Designing a minibinder for a PTS EIIB type-3 domain-containing protein

The target, a PTS EIIB type-3 domain-containing protein from Bacillota: MKEVLLLCNAGMSSSMIAKKITELLQKKGEDINVTSTTAMANESLFDEKHYDLLLISPQVRMLFNDIKKIADQNNSNIAQVTFDAYAPTPIALEKLSKIILENI

The starting binder: GFSEELLDLFVEIFEPQGLLEEPPEFYINFFLNDMGISDEFLKRRLREFREENPNPTEEDMDRFFAEALEEHFQ

All structures and binding changes here are computational predictions, not experimental observations.

Design 1. If the binder takes on D34H and F73Q, its engagement with the target will likely be impaired. D34, in binder helix 2, hydrogen-bonds to the backbone of target loop residues M12 and S13 and to the S13 side chain. Histidine keeps only the S13 backbone bond, though it adds one to target Y86. In binder helix 4, Q73 still touches target F83 but loses the backbone bond F73 made to target R61. Either loss could be responsible, and the starting binder stays.

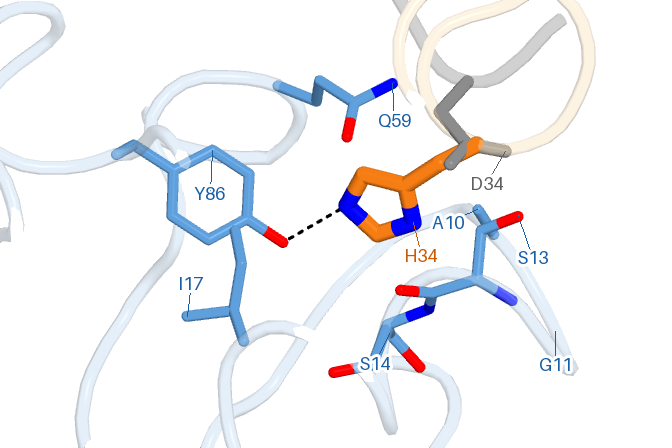
D34H near target G11, S13, S14 and Y86, with the old side chain in gray, the new one in orange and target residues in blue. Only one of the repeated predictions is pictured each time, with dashes for its possible hydrogen bonds; the text follows the consensus of the predictions, so the two can differ.

Design 2. In silico, the affinity of the variant with E22R and F30I declines sharply relative to the best design so far. Binder loop residue E22 formed a salt bridge with target K20, while F30 in helix 2 lay against target S13, A87 and P88. The variant cannot be placed reliably on the target, so there are no new contacts to read. Arginine facing lysine could plausibly turn attraction into repulsion, but the swaps are not separated here. Neither is kept.

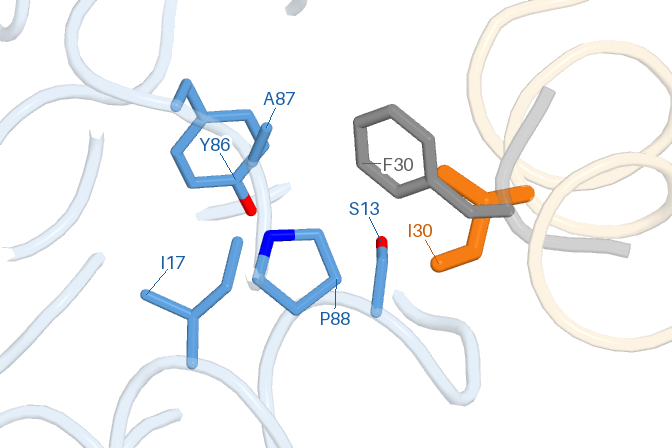
F30I with target S13, I17, Y86, A87 and P88.

Design 3. The pair M61L and L69F, both in binder helix 4, is predicted to be unfavorable for binding. L61 sits against target T89, which methionine only grazed, and F69 meets target F83 as leucine did. Binder F30 also reaches target I17. The contacts do not explain the decline, and both swaps are dropped.

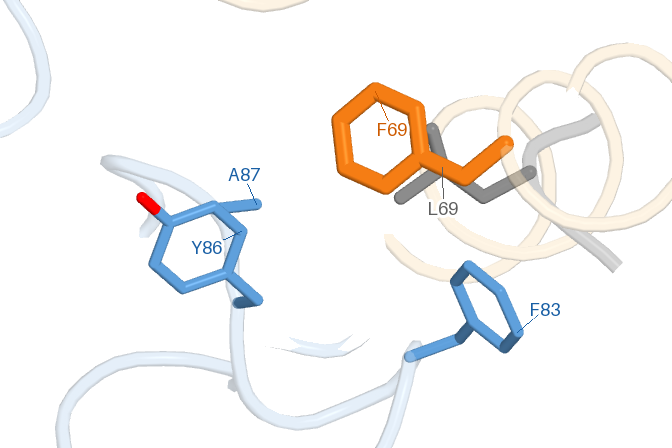
L69F with target F83, Y86 and A87.

Design 4. Against the target, the variant with F31L, G36M and E59Y is expected to perform on par with the best design so far. Binder positions 31 and 36 have no lasting target contact before or after. In helix 4, Y59 only brushes target I91, which glutamate rested against. Binder D34 loses its contact with target G11 and its bond to the M12 backbone, at no evident net cost. The starting binder remains.

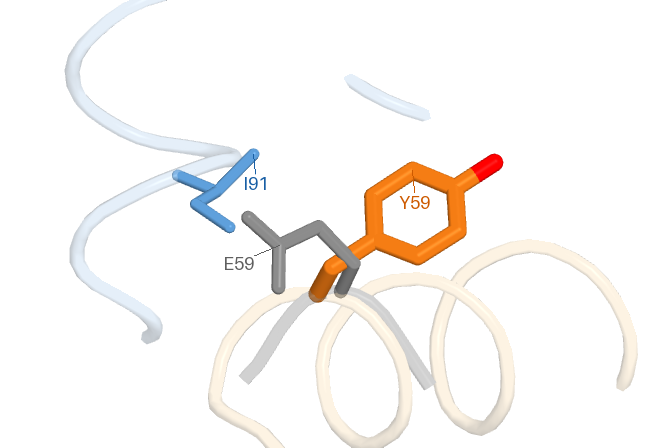
E59Y beside target I91.

Design 5. The predicted summary for E58Q and D62A: a neutral change. In binder helix 4, Q58 skims target P90 and I91, where glutamate leaned on I91. A62 stays against I91 but gives up the aspartate's salt bridge with target K95. That bridge seems dispensable, perhaps because exposed charges are already well satisfied by water. The pair is not carried forward.

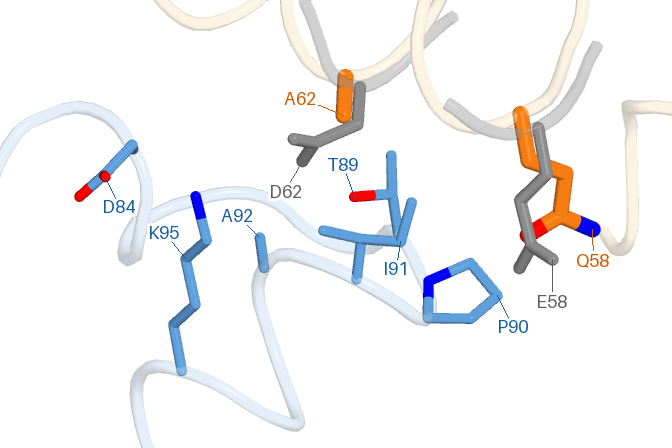
D62A and E58Q with target T89, P90, I91 and K95.

Design 6. If the binder takes on Y27M, D34N and M35Q, all in helix 2, its engagement with the target will likely be weakened. M27 touches target P88 as tyrosine did. N34 retains only the S13 backbone bond from the aspartate's network and now touches target M16. Q35 trades nonpolar contact with target Q59 and Y86 for a hydrogen bond to Q59. Farther off, binder F65 loses target A87 and binder E59 loses target I91. No single swap can be blamed, and none is kept.

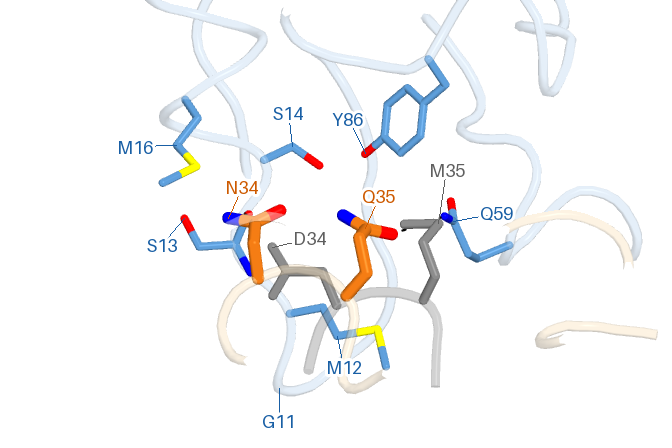
D34N and M35Q with target M12, S13, M16, Q59 and Y86.

Design 7. In silico, the E22P variant's affinity falls far below that of the best design so far. The salt bridge and side-chain contact with target K20 both disappear, leaving proline in faint contact with target M16. This lone swap shows that binder position 22 matters. The lost charge pair is a likely reason, although proline may also distort the binder loop. E22 stays.

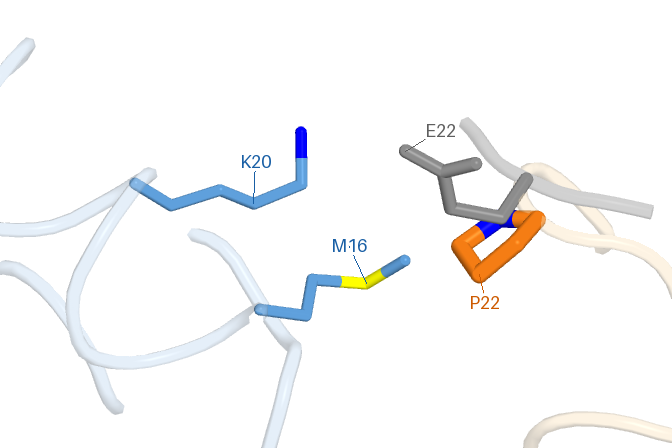
E22P with target M16 and K20.

Design 8. F30I alone is predicted to be unfavorable for binding. Isoleucine still reaches target S13 and P88 but loses A87, suggesting that a short, branched side chain covers this surface less well than a flat ring. The decline is smaller than in design 2, which implies that E22R added harm there. F30 is retained.

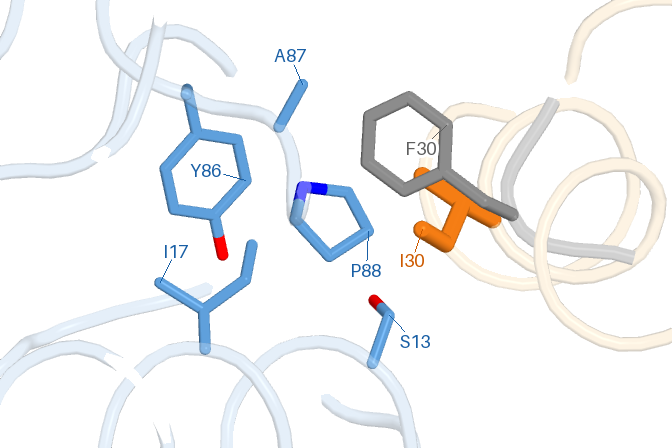
F30I with target S13, A87 and P88 and their neighbors I17 and Y86.

Design 9. Against the target, the F26H variant is expected to perform worse than the best design so far. F26, in binder helix 2, spans target M16 and P88, whereas histidine reaches only M16. New contacts from binder E22 and F30 do not make up the difference. Aromatic rings often stack well on proline, and the smaller, more polar histidine probably suits this nonpolar patch less. The swap is dropped.

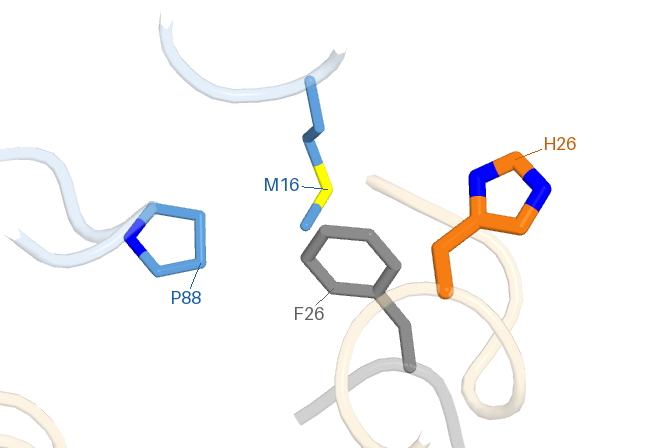
F26H with target M16 and P88.

Design 10. The predicted summary for E22L and M35F: a setback. Binder L22 touches target K20 and P88 but cannot form a salt bridge, while F35 meets target Q59 and Y86 just as methionine did. The missing charge pair fits the other results at position 22, though the bulkier F35 may contribute. Neither swap is kept.

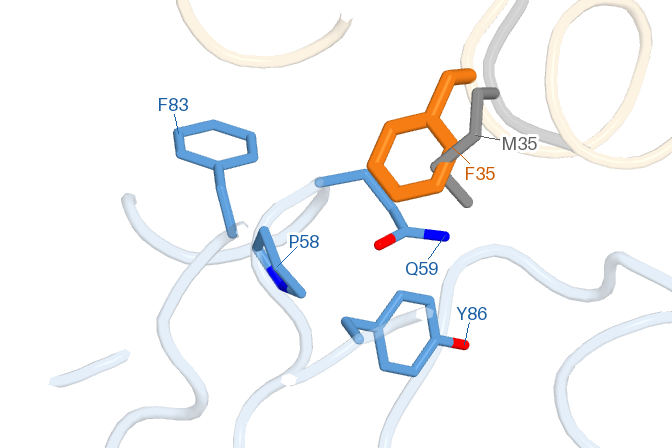
M35F with target P58, Q59, F83 and Y86.

Design 11. If the binder takes on E59Y alone, its engagement with the target will likely be preserved. Tyrosine rests against target I91 as glutamate did and finds no further partner. As in design 4, a ring here brings no apparent benefit, so the starting binder is still the best design so far.

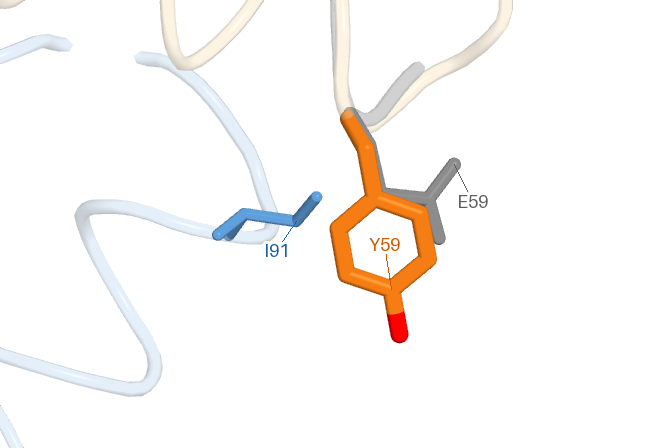
E59Y next to target I91.

Design 12. In silico, the affinity of the variant with F26Y and D62Q improves over the best design so far. Binder Y26 keeps target M16 and P88 and also reaches K20. Binder Q62 loses the bridge to target K95 but stays on I91, touches A92, and hydrogen-bonds to T89 and the backbone of D84 and A92. Elsewhere, binder Y27 gains target T89, while binder D34 loses target G11 and its bond to the S13 side chain. Either swap could supply the gain, and both are carried forward.

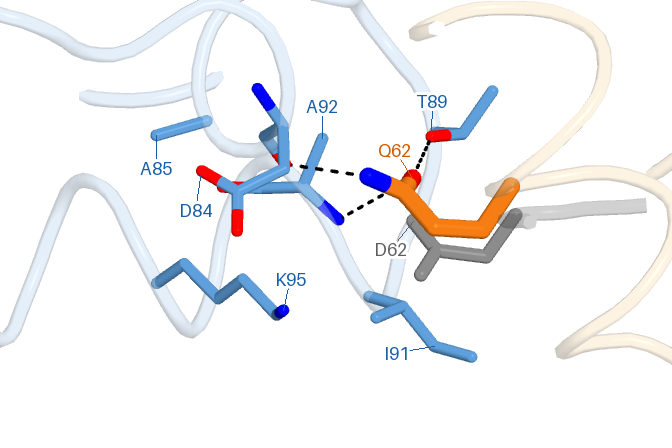
D62Q with target D84, T89, I91, A92 and K95.

Design 13. Q62A is predicted to be favorable for binding. Alanine gives up all of the glutamine's hydrogen bonds and touches only target I91. Those bonds may not have repaid the cost of pulling a flexible polar side chain out of water, and alanine also suits a helix well. Since D62A was part of a neutral pair in design 5, this hints that Y26 contributes to the progress, though it is never tested alone. The binder with Y26 and A62 becomes the best design so far.

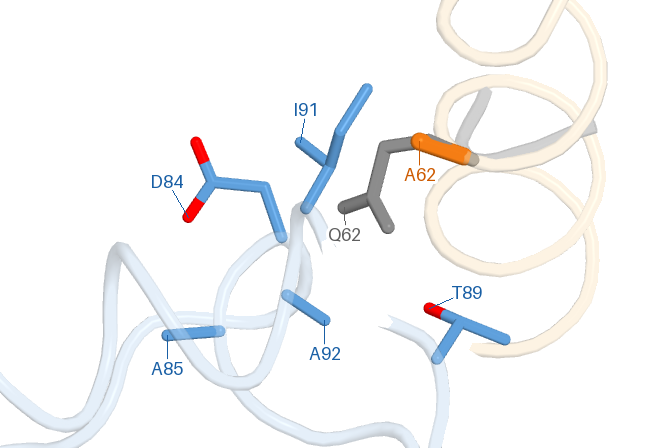
Q62A with target D84, T89, I91 and A92.

Design 14. Against the target, the E59W variant is expected to perform on par with the best design so far. Even tryptophan finds only target I91, the partner glutamate already had. Binder position 59 probably lies at the rim of the interface, where extra bulk points toward solvent. E59 stays.

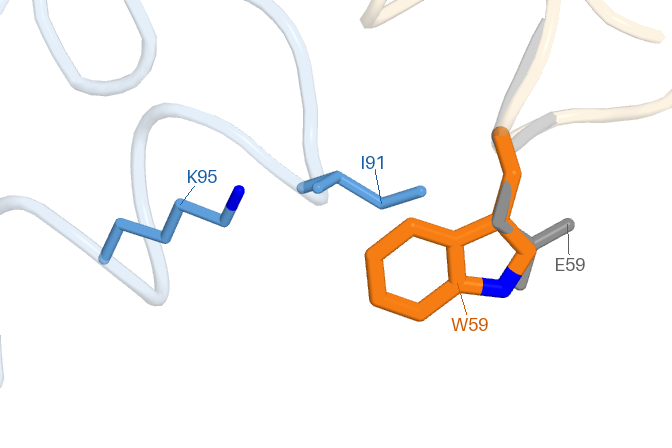
E59W with target I91 and K95.

Design 15. The predicted summary for D34R, A62L and A66F: a major setback. In the best design so far, binder D34 lies against target S13 and M16, A62 against target I91, and A66, also in helix 4, against target D84. The variant has no dependable modelled placement. All three swaps enlarge a side chain at the interface, so crowding is plausible, but it cannot be pinned on any one. All are dropped.

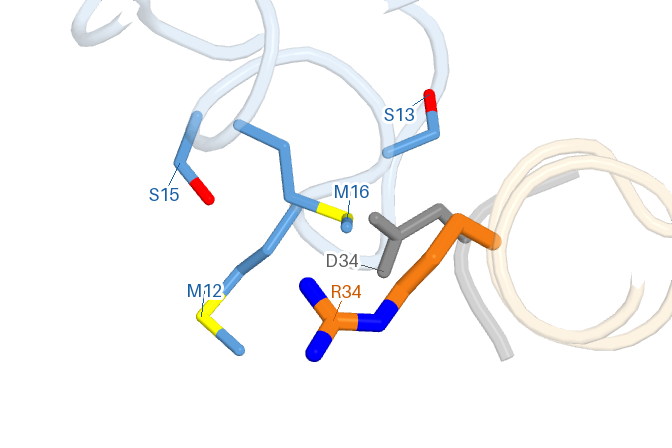
D34R with target M12, S13, S15 and M16.

Design 16. If the binder takes on M35Q, G36M and D39E, its engagement with the target will likely be enhanced. Binder M35 touched target Y86; glutamine instead hydrogen-bonds to target Q59 and the S13 backbone, and binder D34 gains a backbone-to-backbone bond with S13. Loop residue M36 grazes target G11 and M12, while position 39, in helix 3, stays clear of the target. A polar amide plausibly suits these loops, but M35Q also appeared in the weaker design 6, alongside D34N and without its bond to S13. Context may matter, and credit belongs to the set. All three swaps are carried forward.

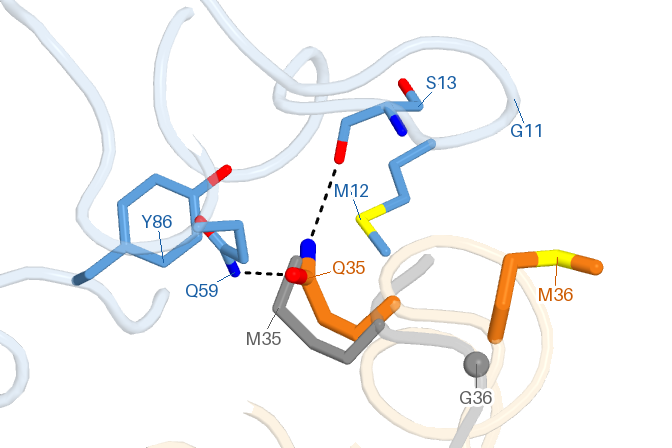
M35Q and G36M with target G11, M12, S13, Q59 and Y86.

Design 17. In silico, the affinity of the variant with F65N and E70M drops steeply relative to the best design so far. In binder helix 4, F65 covered target A87 and T89. Asparagine still touches A87 and hydrogen-bonds to T89, while M70 meets target F83 as glutamate did. Losing the large nonpolar ring is the likelier cause, although the pair leaves this unproven. Neither swap is kept.

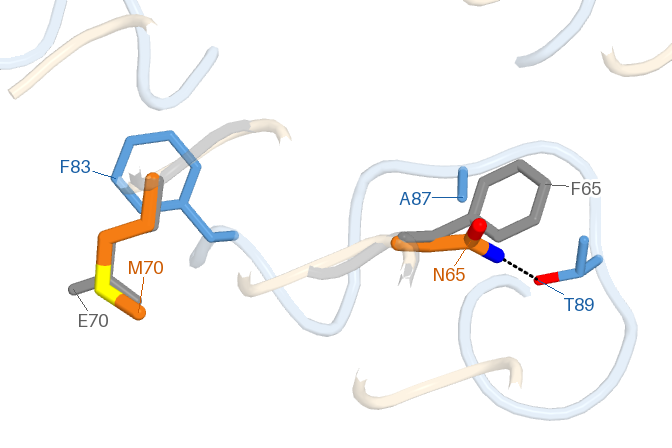
F65N and E70M with target F83, A87 and T89.

Design 18. The pair A62E and F73L is predicted to be unfavorable for binding. Binder E62 hydrogen-bonds to target T89 and the A92 backbone, recalling the glutamine that alanine outperformed. Binder L73 keeps target Q59 and F83 and gains P58, but loses M12 and the backbone bond to R61. Confining a charge at 62 or removing the ring at 73 could each be costly. Both swaps are dropped.

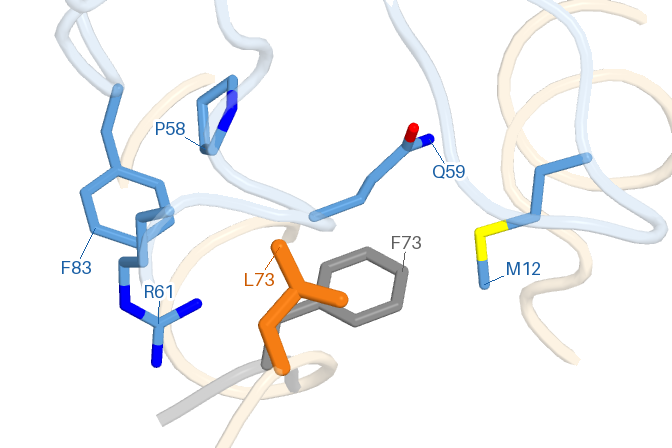
F73L with target M12, P58, Q59, R61 and F83.

Design 19. Against the target, the variant with E21M and E58L is expected to perform on par with the best design so far. M21, in a binder loop, touches target P90, and L58 touches target I91, just as the glutamates did. More hydrophobic side chains gain no new partners here, and the swaps are not kept.

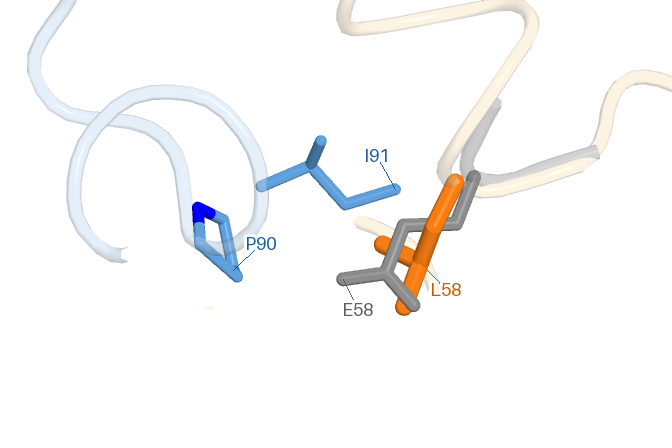
E58L with target P90 and I91.

The best design overall is design 16, which differs from the start by F26Y, M35Q, G36M, D39E and D62A. Its interface is modelled with confidence, and it is predicted to bind far better than the starting binder.

Its sequence: GFSEELLDLFVEIFEPQGLLEEPPEYYINFFLNDQMISEEFLKRRLREFREENPNPTEEDMARFFAEALEEHFQ

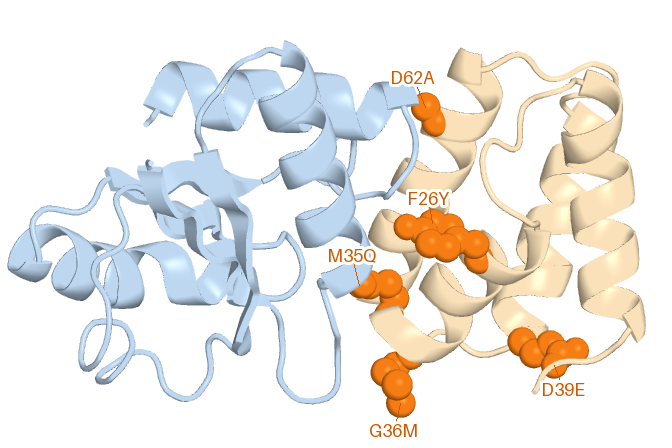
The whole final complex, with the target in pale blue, the binder in pale orange and the side chains that differ from the start as orange spheres.

For this target, the predictions favor aromatic side chains over the nonpolar surface formed by target M16, I17, A87 and P88. Binder position 26 needs a large ring, with tyrosine in the best design, and position 30 prefers phenylalanine to isoleucine. In helix 4, they favor keeping F65 over target A87 and T89, and F73 among target M12, Q59 and F83, though these two are tested only alongside other swaps.

The favored polar contacts are specific. Binder position 22 does best with glutamate facing target K20. At the target's G11 to S13 loop, the predictions favor D34 together with Q35, which bonds to target S13 and Q59 in a design that also carries M36 and E39. Every variant that replaces D34 fares worse, although each includes other swaps. Beside target I91, binder position 62 does better with a small alanine than with a hydrogen-bonding glutamine.

The predictions argue against removing or reversing the charge at 22, shrinking the interface rings, and enlarging 34, 62 and 66 together. They give no reason to add hydrophobic bulk at binder positions 21, 58 and 59, where target P90 and I91 appear content with the original glutamates.